The target is the UPF0102 protein Mflv_4140, from Actinomycetes.

Target sequence: MTRTDTRAGVGALGEQLAVDYLQGLGLRVLARNWRCRYGELDVVVADDAVQAVVFVEVKTRTTDRFGGVAEAVTPVKVRRLRRLAGLWLSEQDARWESVRLDVVTVRIGQGRSPELTHIEGVG

Starting binder sequence: DDDDDILKRKAYSIFWYLGGLDDEDFKELNPGLYEAASIIYKLENNGKSFKDLTKKQKKLLVEVIKLLAEKDEIFKKYSQKAIDLAIKLIENN

Modelled complex:
Amino acid sequence: MTRTDTRAGVGALGEQLAVDYLQGLGLRVLARNWRCRYGELDVVVADDAVQAVVFVEVKTRTTDRFGGVAEAVTPVKVRRLRRLAGLWLSEQDARWESVRLDVVTVRIGQGRSPELTHIEGVG
Amino acid sequence: DDDDDILKRKAYSIFWYLGGLDDEDFKELNPGLYEAASIIYKLENNGKSFKDLTKKQKKLLVEVIKLLAEKDEIFKKYSQKAIDLAIKLIENN
């Protein structure tokens, strides 16, 4: 077992769990791990019922330690996500009526079922 | 027309970009970037439109867009048509 495999594997699992959750809500995945020089967008989904594009930041953790959600939604991080969302949207020829930023946190491990928290509209 | 609607969406993506401006990423282009982002943020949070802005606020937004189009490597990815429409939307409302 390598130390890097354990952490990389947890992050990938957390993202897949978030995608499964979002798809279970009826949302359609438009992009995953989109990157540019100045950052990345974790998951982009469409809510076709209301023609919304939702940019989802996924945070995976292995502890119950408080504070991780607050760091995911700091004003600096929200501003960065808005810029990246603007750039992603500029590359699309799709129609949309609204745009939203969400956060999904996923707690994994410790012999327990994964726990997800979904915070809508952080920006 | 469908092509006009798509271009309008691309212009609106510029407003998303503006709302994300901060001084850290644009140290050398720092005239009024925080204020421009604050204007956009207040519009979205208060359900207001560009018609509710003063002439001075509209002028600031247009000046920031033009400066970004000239100096910001990321912003240069926006097409000139989308940039022109964004400016028109600010000025004509």

All structures and outcomes here come from comparing computed predictions of the interface, not from measurements.

Candidate 1 mutates the starting binder: F to E at loop position 26, and Y to G at 34 and A to Y at 37 in helix 2. How does it compare?

Result: It ranks far lower, with no reliable placement on the target. Binder F26 and Y34 originally lie against target R83 and R79, respectively. Losing both rings may remove support for those arginines, though the added bulk at 37 could also interfere.

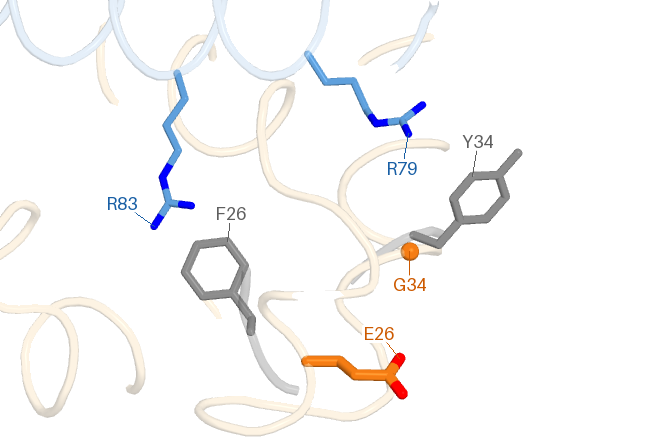
F to E at 26 and Y to G at 34 beside target R79 and R83, with old side chains gray, new ones orange and target residues blue. In every panel, a dashed line is a polar contact in that particular model; some don't hold up in repeat predictions, and the text doesn't count them.

What follows from D to E at position 5 in helix 1 and I to E at loop position 74?

Result: This candidate comes out far ahead in the prediction and becomes the running best. Binder E74 keeps isoleucine's contacts with target Y38 and L87, and also touches target R37 and hydrogen-bonds to its backbone. Binder position 5 trades its salt bridge with target R95 for packing, while binder K10 loses a hydrogen bond to target S90. Glutamate's reach and polar tip at 74 plausibly help, but neither mutation is isolated.

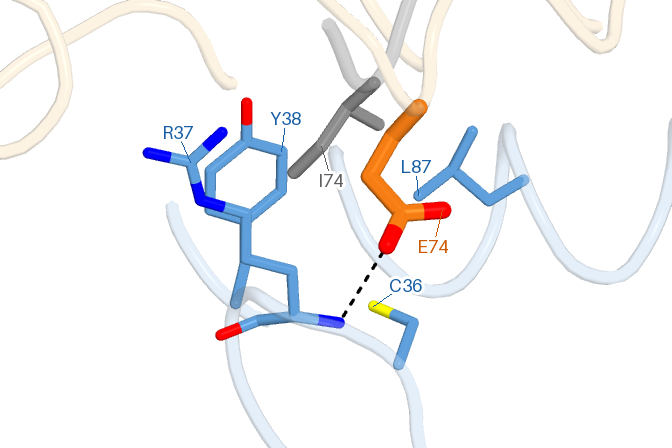
I to E at 74 beside target R37, Y38 and L87.

Candidate 3 combines W to F at position 16 in helix 1, E to K at 70 in helix 3 and E to D at 74. Where does it rank?

Result: Far lower than the running best. Binder W16 reaches target R82, V99 and L101, whereas the smaller phenylalanine misses L101. Binder D74 exchanges the backbone hydrogen bond to target R37 for a salt bridge, binder K77 pairs with target E91, and position 70 makes no lasting contact. The new charge pairs apparently cannot offset the losses.

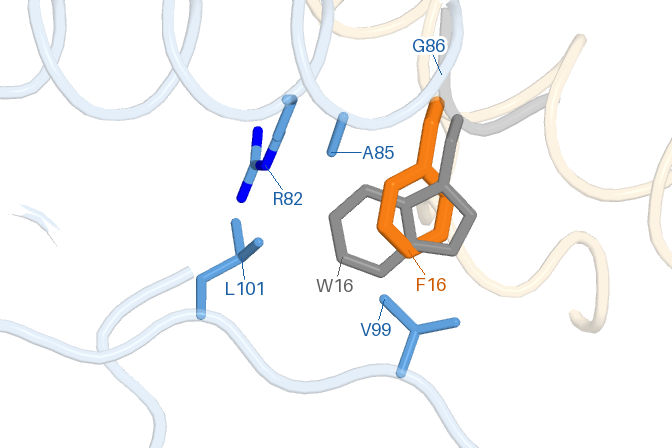
W to F at 16 beside target R82, V99 and L101.

How does the binder fare with R to K at position 9 in helix 1, E to W at 74 and Y to H at loop position 78?

Result: The mutations are predicted to diminish binding sharply, leaving the pose uncertain. In the running best, binder R9 pairs with target E97, rests against target W96 and hydrogen-bonds to its backbone. Lysine keeps the charge but may not manage all three jobs. The hydrogen bonds from binder E74 and Y78 to the target backbone are also at risk.

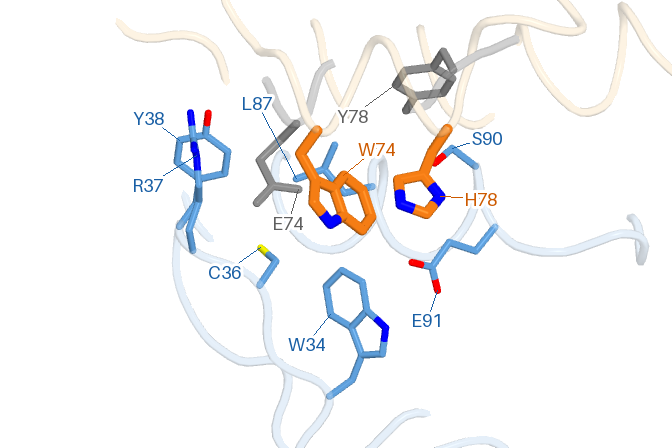
E to W at 74 and Y to H at 78 beside target R37, Y38, L87 and S90.

What about S to T at position 13 in helix 1, L to S at loop position 21 and Y to K at 78?

Result: The candidate falls far behind, and its position cannot be modelled reliably. Binder S13 fits against target G86 and L89, where a branched threonine might be crowded. Lysine also replaces the binder tyrosine that meets target G86 and S90, while binder L21 has little contact to lose.

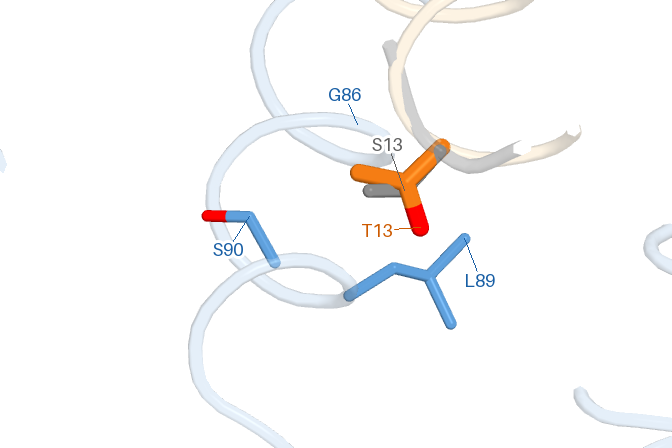
S to T at 13 beside target G86, L89 and S90.

Candidate 6 carries D to E at position 2 in helix 1, S to L at 38 in helix 2 and E to K at 74. What is the effect?

Result: It ranks much lower, without a dependable pose. Lysine at binder position 74 would bring positive charge near target R37, so repulsion is plausible. Binder D2's salt bridge with target R95 may also suffer; binder S38 has no stable target contact.

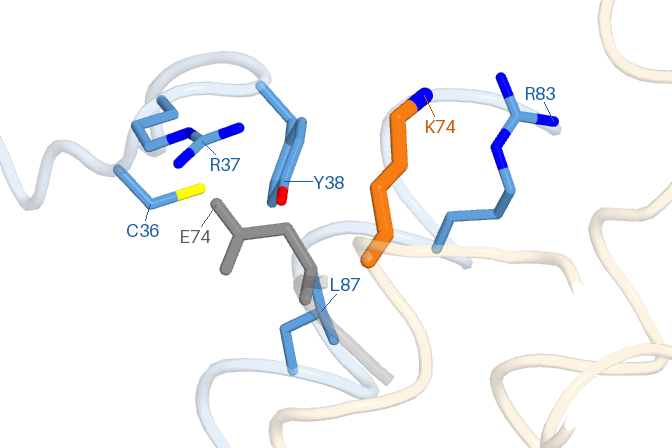
E to K at 74 beside target R37, Y38 and R83.

What does Y to A at position 17, in helix 1, do by itself?

Result: Predicted binding diminishes greatly, and no trustworthy pose emerges. Binder Y17 lies against target R83 and L87. In this sequence background, the binder seems to rely on packing that a methyl group cannot supply.

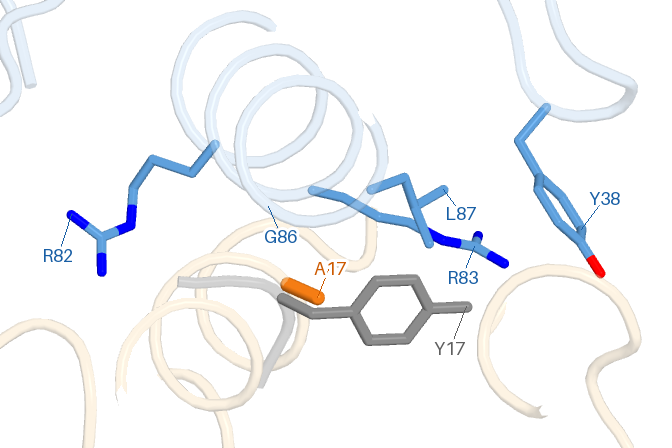
Y to A at 17 beside target R83, G86 and L87.

How do R to G at position 9 and K to E at 10, in helix 1, fare alongside N to A at 45 in helix 2?

Result: They come out far behind in the prediction, with the pose unresolved. Glycine removes the binder side chain that engages target W96 and E97 and may loosen the helix. Glutamate reverses the charge that pairs with target D93. Either could matter more than losing binder N45, which only grazes target G123.

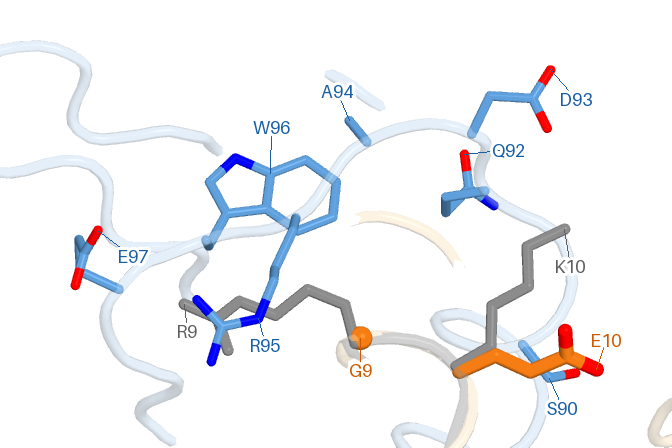
R to G at 9 and K to E at 10 beside target D93, W96 and E97.

Candidate 9 changes only D to A at loop position 23. Where does it land?

Result: It ranks lower. Neither residue holds a contact with the target, and binder E44 gains packing against target R82, so the contacts do not explain the drop.

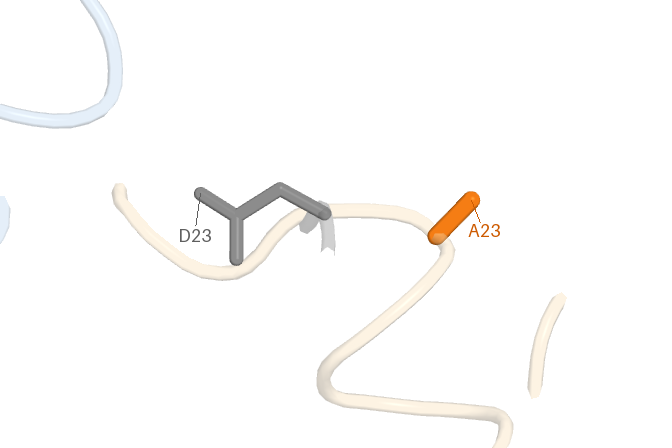
D to A at 23, with the old binder laid onto the new pose and no target residue close enough to draw.

What happens with L to K at position 21?

Result: This candidate ranks far lower and has no credible pose. Binder L21 only brushes target R79 and R83, but lysine would add positive charge near both. Repulsion may be responsible, or leucine may help shape the loop.

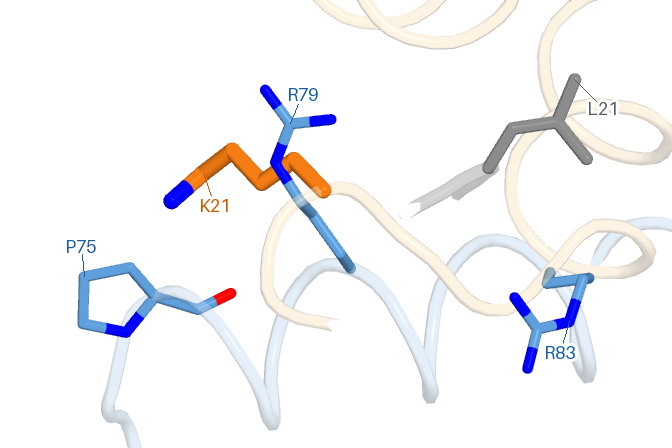
L to K at 21, laid onto the earlier design's pose beside target P75, R79 and R83.

How does the binder respond to S to A at position 13, Y to Q at 17 and S to A at 38?

Result: It comes out far behind, with no secure placement in the prediction. The mutations at 13 and 17 alter side chains facing the target helix from R83 to L89. Losing the ring may contribute, as in candidate 7.

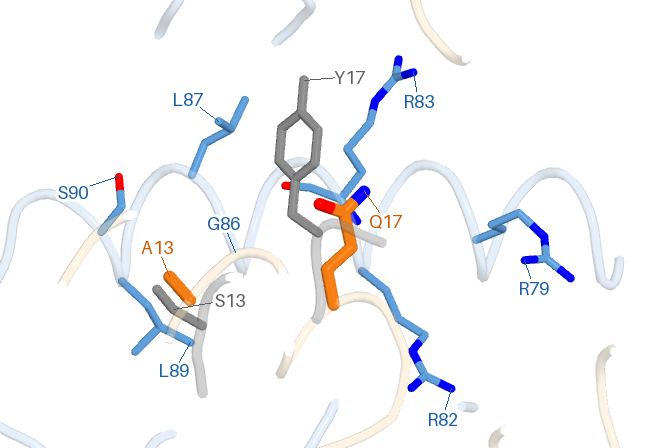
Y to Q at 17 and S to A at 13 beside target R83, G86, L87 and L89.

Candidate 12 pairs D to W at position 2 with Y to D at 17. What is predicted?

Result: Binding is predicted to diminish greatly, and the pose is unreliable. Tryptophan cannot keep binder D2's salt bridge with target R95. Aspartate might complement target R83 in charge, but offers little surface for target L87.

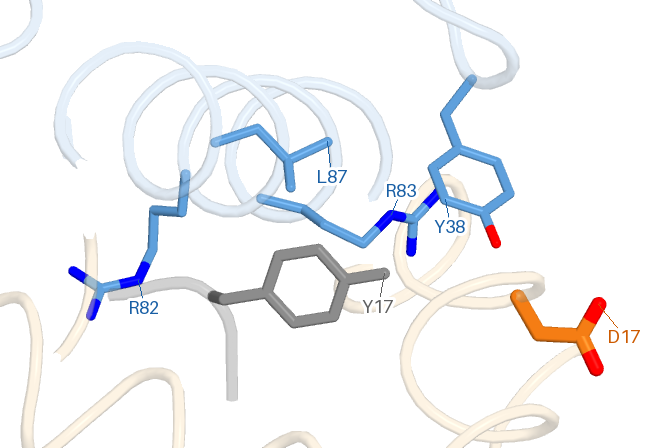
Y to D at 17, laid onto the earlier design's pose beside target R82, R83 and L87.

What comes of E to D at position 5 and I to R at 6, in helix 1, plus Y to L at 78?

Result: The candidate ranks far lower and lacks a convincing pose. Position 5 merely reverts. Arginine replaces the binder isoleucine resting on target D93, and leucine lacks the tyrosine hydroxyl that probably bonds to the backbone of target G86. Their effects cannot be separated.

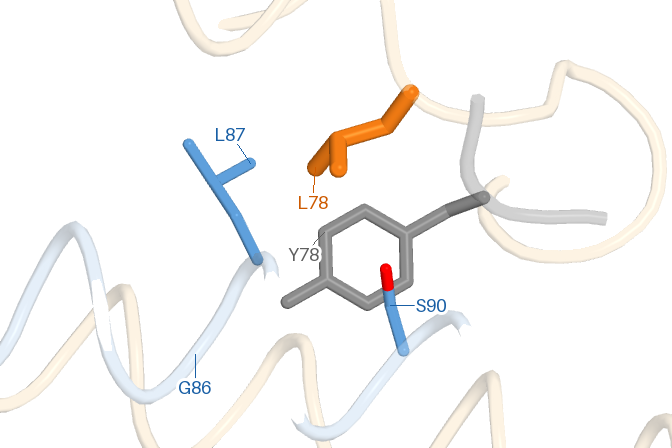
Y to L at 78 beside target G86, L87 and S90.

Candidate 14 combines Y to A at position 17, A to R at 37 and S to D at loop position 79. How does it compare?

Result: It ranks higher and becomes the running best. Binder A17 only skims the target, and binder R37 and D79 make no lasting contact. Binder W16 gains hydrogen bonding with target R82, and binder R9 now touches target R95. Meanwhile, binder E74 releases target R37, and binder D72 loses its hydrogen bond to target Y38. Since alanine alone ranks far lower, one or both accompanying mutations apparently compensate, perhaps by shifting how the binder sits.

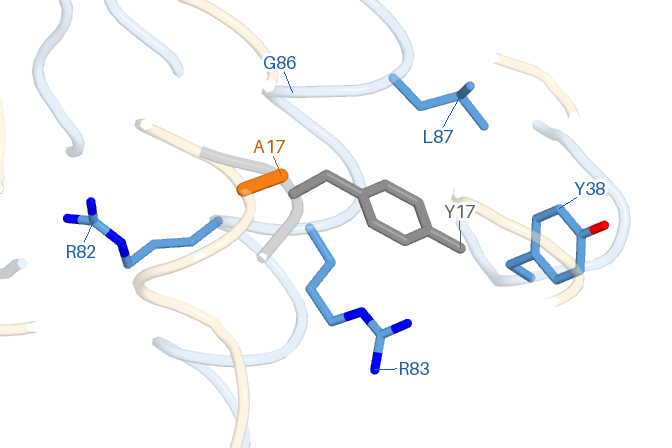
Y to A at 17 beside target R82, R83 and G86.

What does K to M at position 42, in helix 2, do?

Result: It is predicted to boost binding and joins the running best. Neither side chain steadily touches the target, yet target R79 gains a salt bridge with binder D22 and packing from binder R37, while binder R9 leaves target R95. The benefit seems indirect, possibly through methionine settling helix 2.

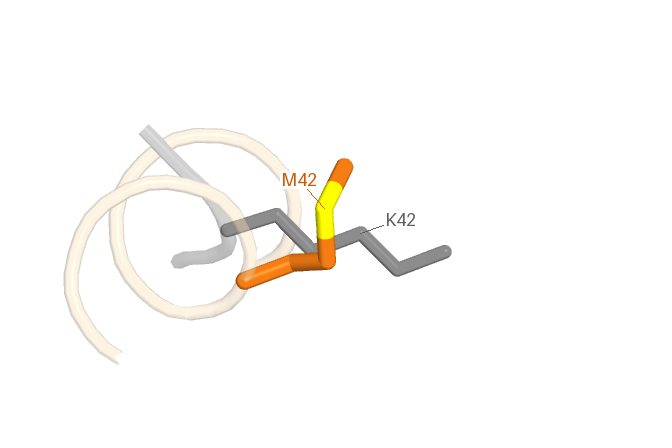
K to M at 42, with no target residue close enough to draw.

Where do E to P at position 5, A to V at 17 and Y to I at 78 leave the binder?

Result: Far behind in the prediction. Binder V17 gains packing on target G86 and L87, but binder I78 keeps only target S90, losing tyrosine's hydrogen bonds to the target backbone. Although binder P5 still touches target R95 and some contacts form elsewhere, binder D2, R9 and Y12 lose their links to target R95, E97 and W96, respectively. Proline may distort helix 1.

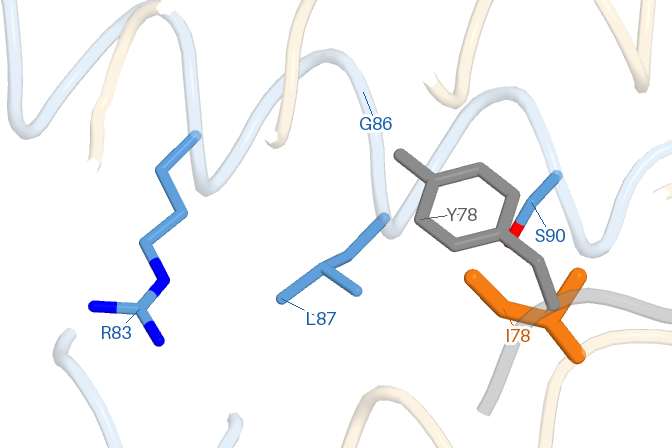
Y to I at 78 beside target G86, L87 and S90.

The overall best is candidate 15, which ranks far higher than the start and has a confidently predicted interface. It carries D to E at 5, Y to A at 17, A to R at 37, K to M at 42, I to E at 74 and S to D at 79.

Final binder sequence: DDDDEILKRKAYSIFWALGGLDDEDFKELNPGLYEARSIIYMLENNGKSFKDLTKKQKKLLVEVIKLLAEKDEEFKKYDQKAIDLAIKLIENN

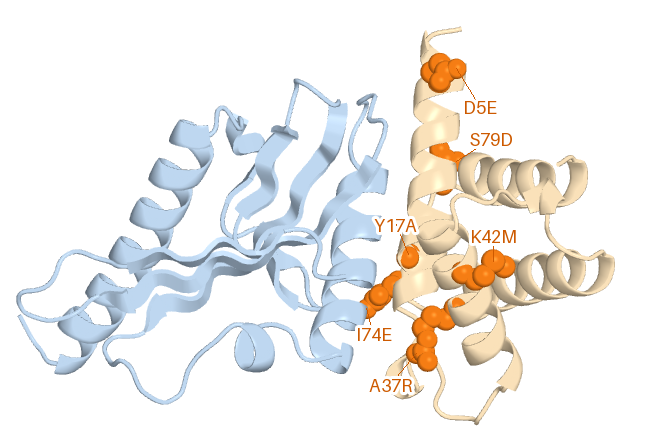
The final complex, with the target pale blue, the binder pale orange and mutated side chains as orange spheres.

Against this target, the predictions favor a first helix with complementary charges: binder D2, R9 and K10 opposite target R95, E97 and D93. Further along, they favor aromatic Y12 against target W96, small S13 against target G86 and L89, and a large W16 reaching target V99 and L101.

Acidic binder residues D22, D25, E44 and E74 meet the target's arginines at 79, 80, 82 and 83, while binder Y78 supplies both packing and hydrogen bonds to the target helix's backbone. Methionine is favored at binder position 42, and alanine at 17 only alongside the mutations at 37 and 79.

The predictions disfavor lysine at binder position 21 and alanine at 23. With less certainty, because the mutations come in groups, they also argue against shrinking binder W16, replacing R9, E74 or Y78, and introducing proline or glycine early in helix 1.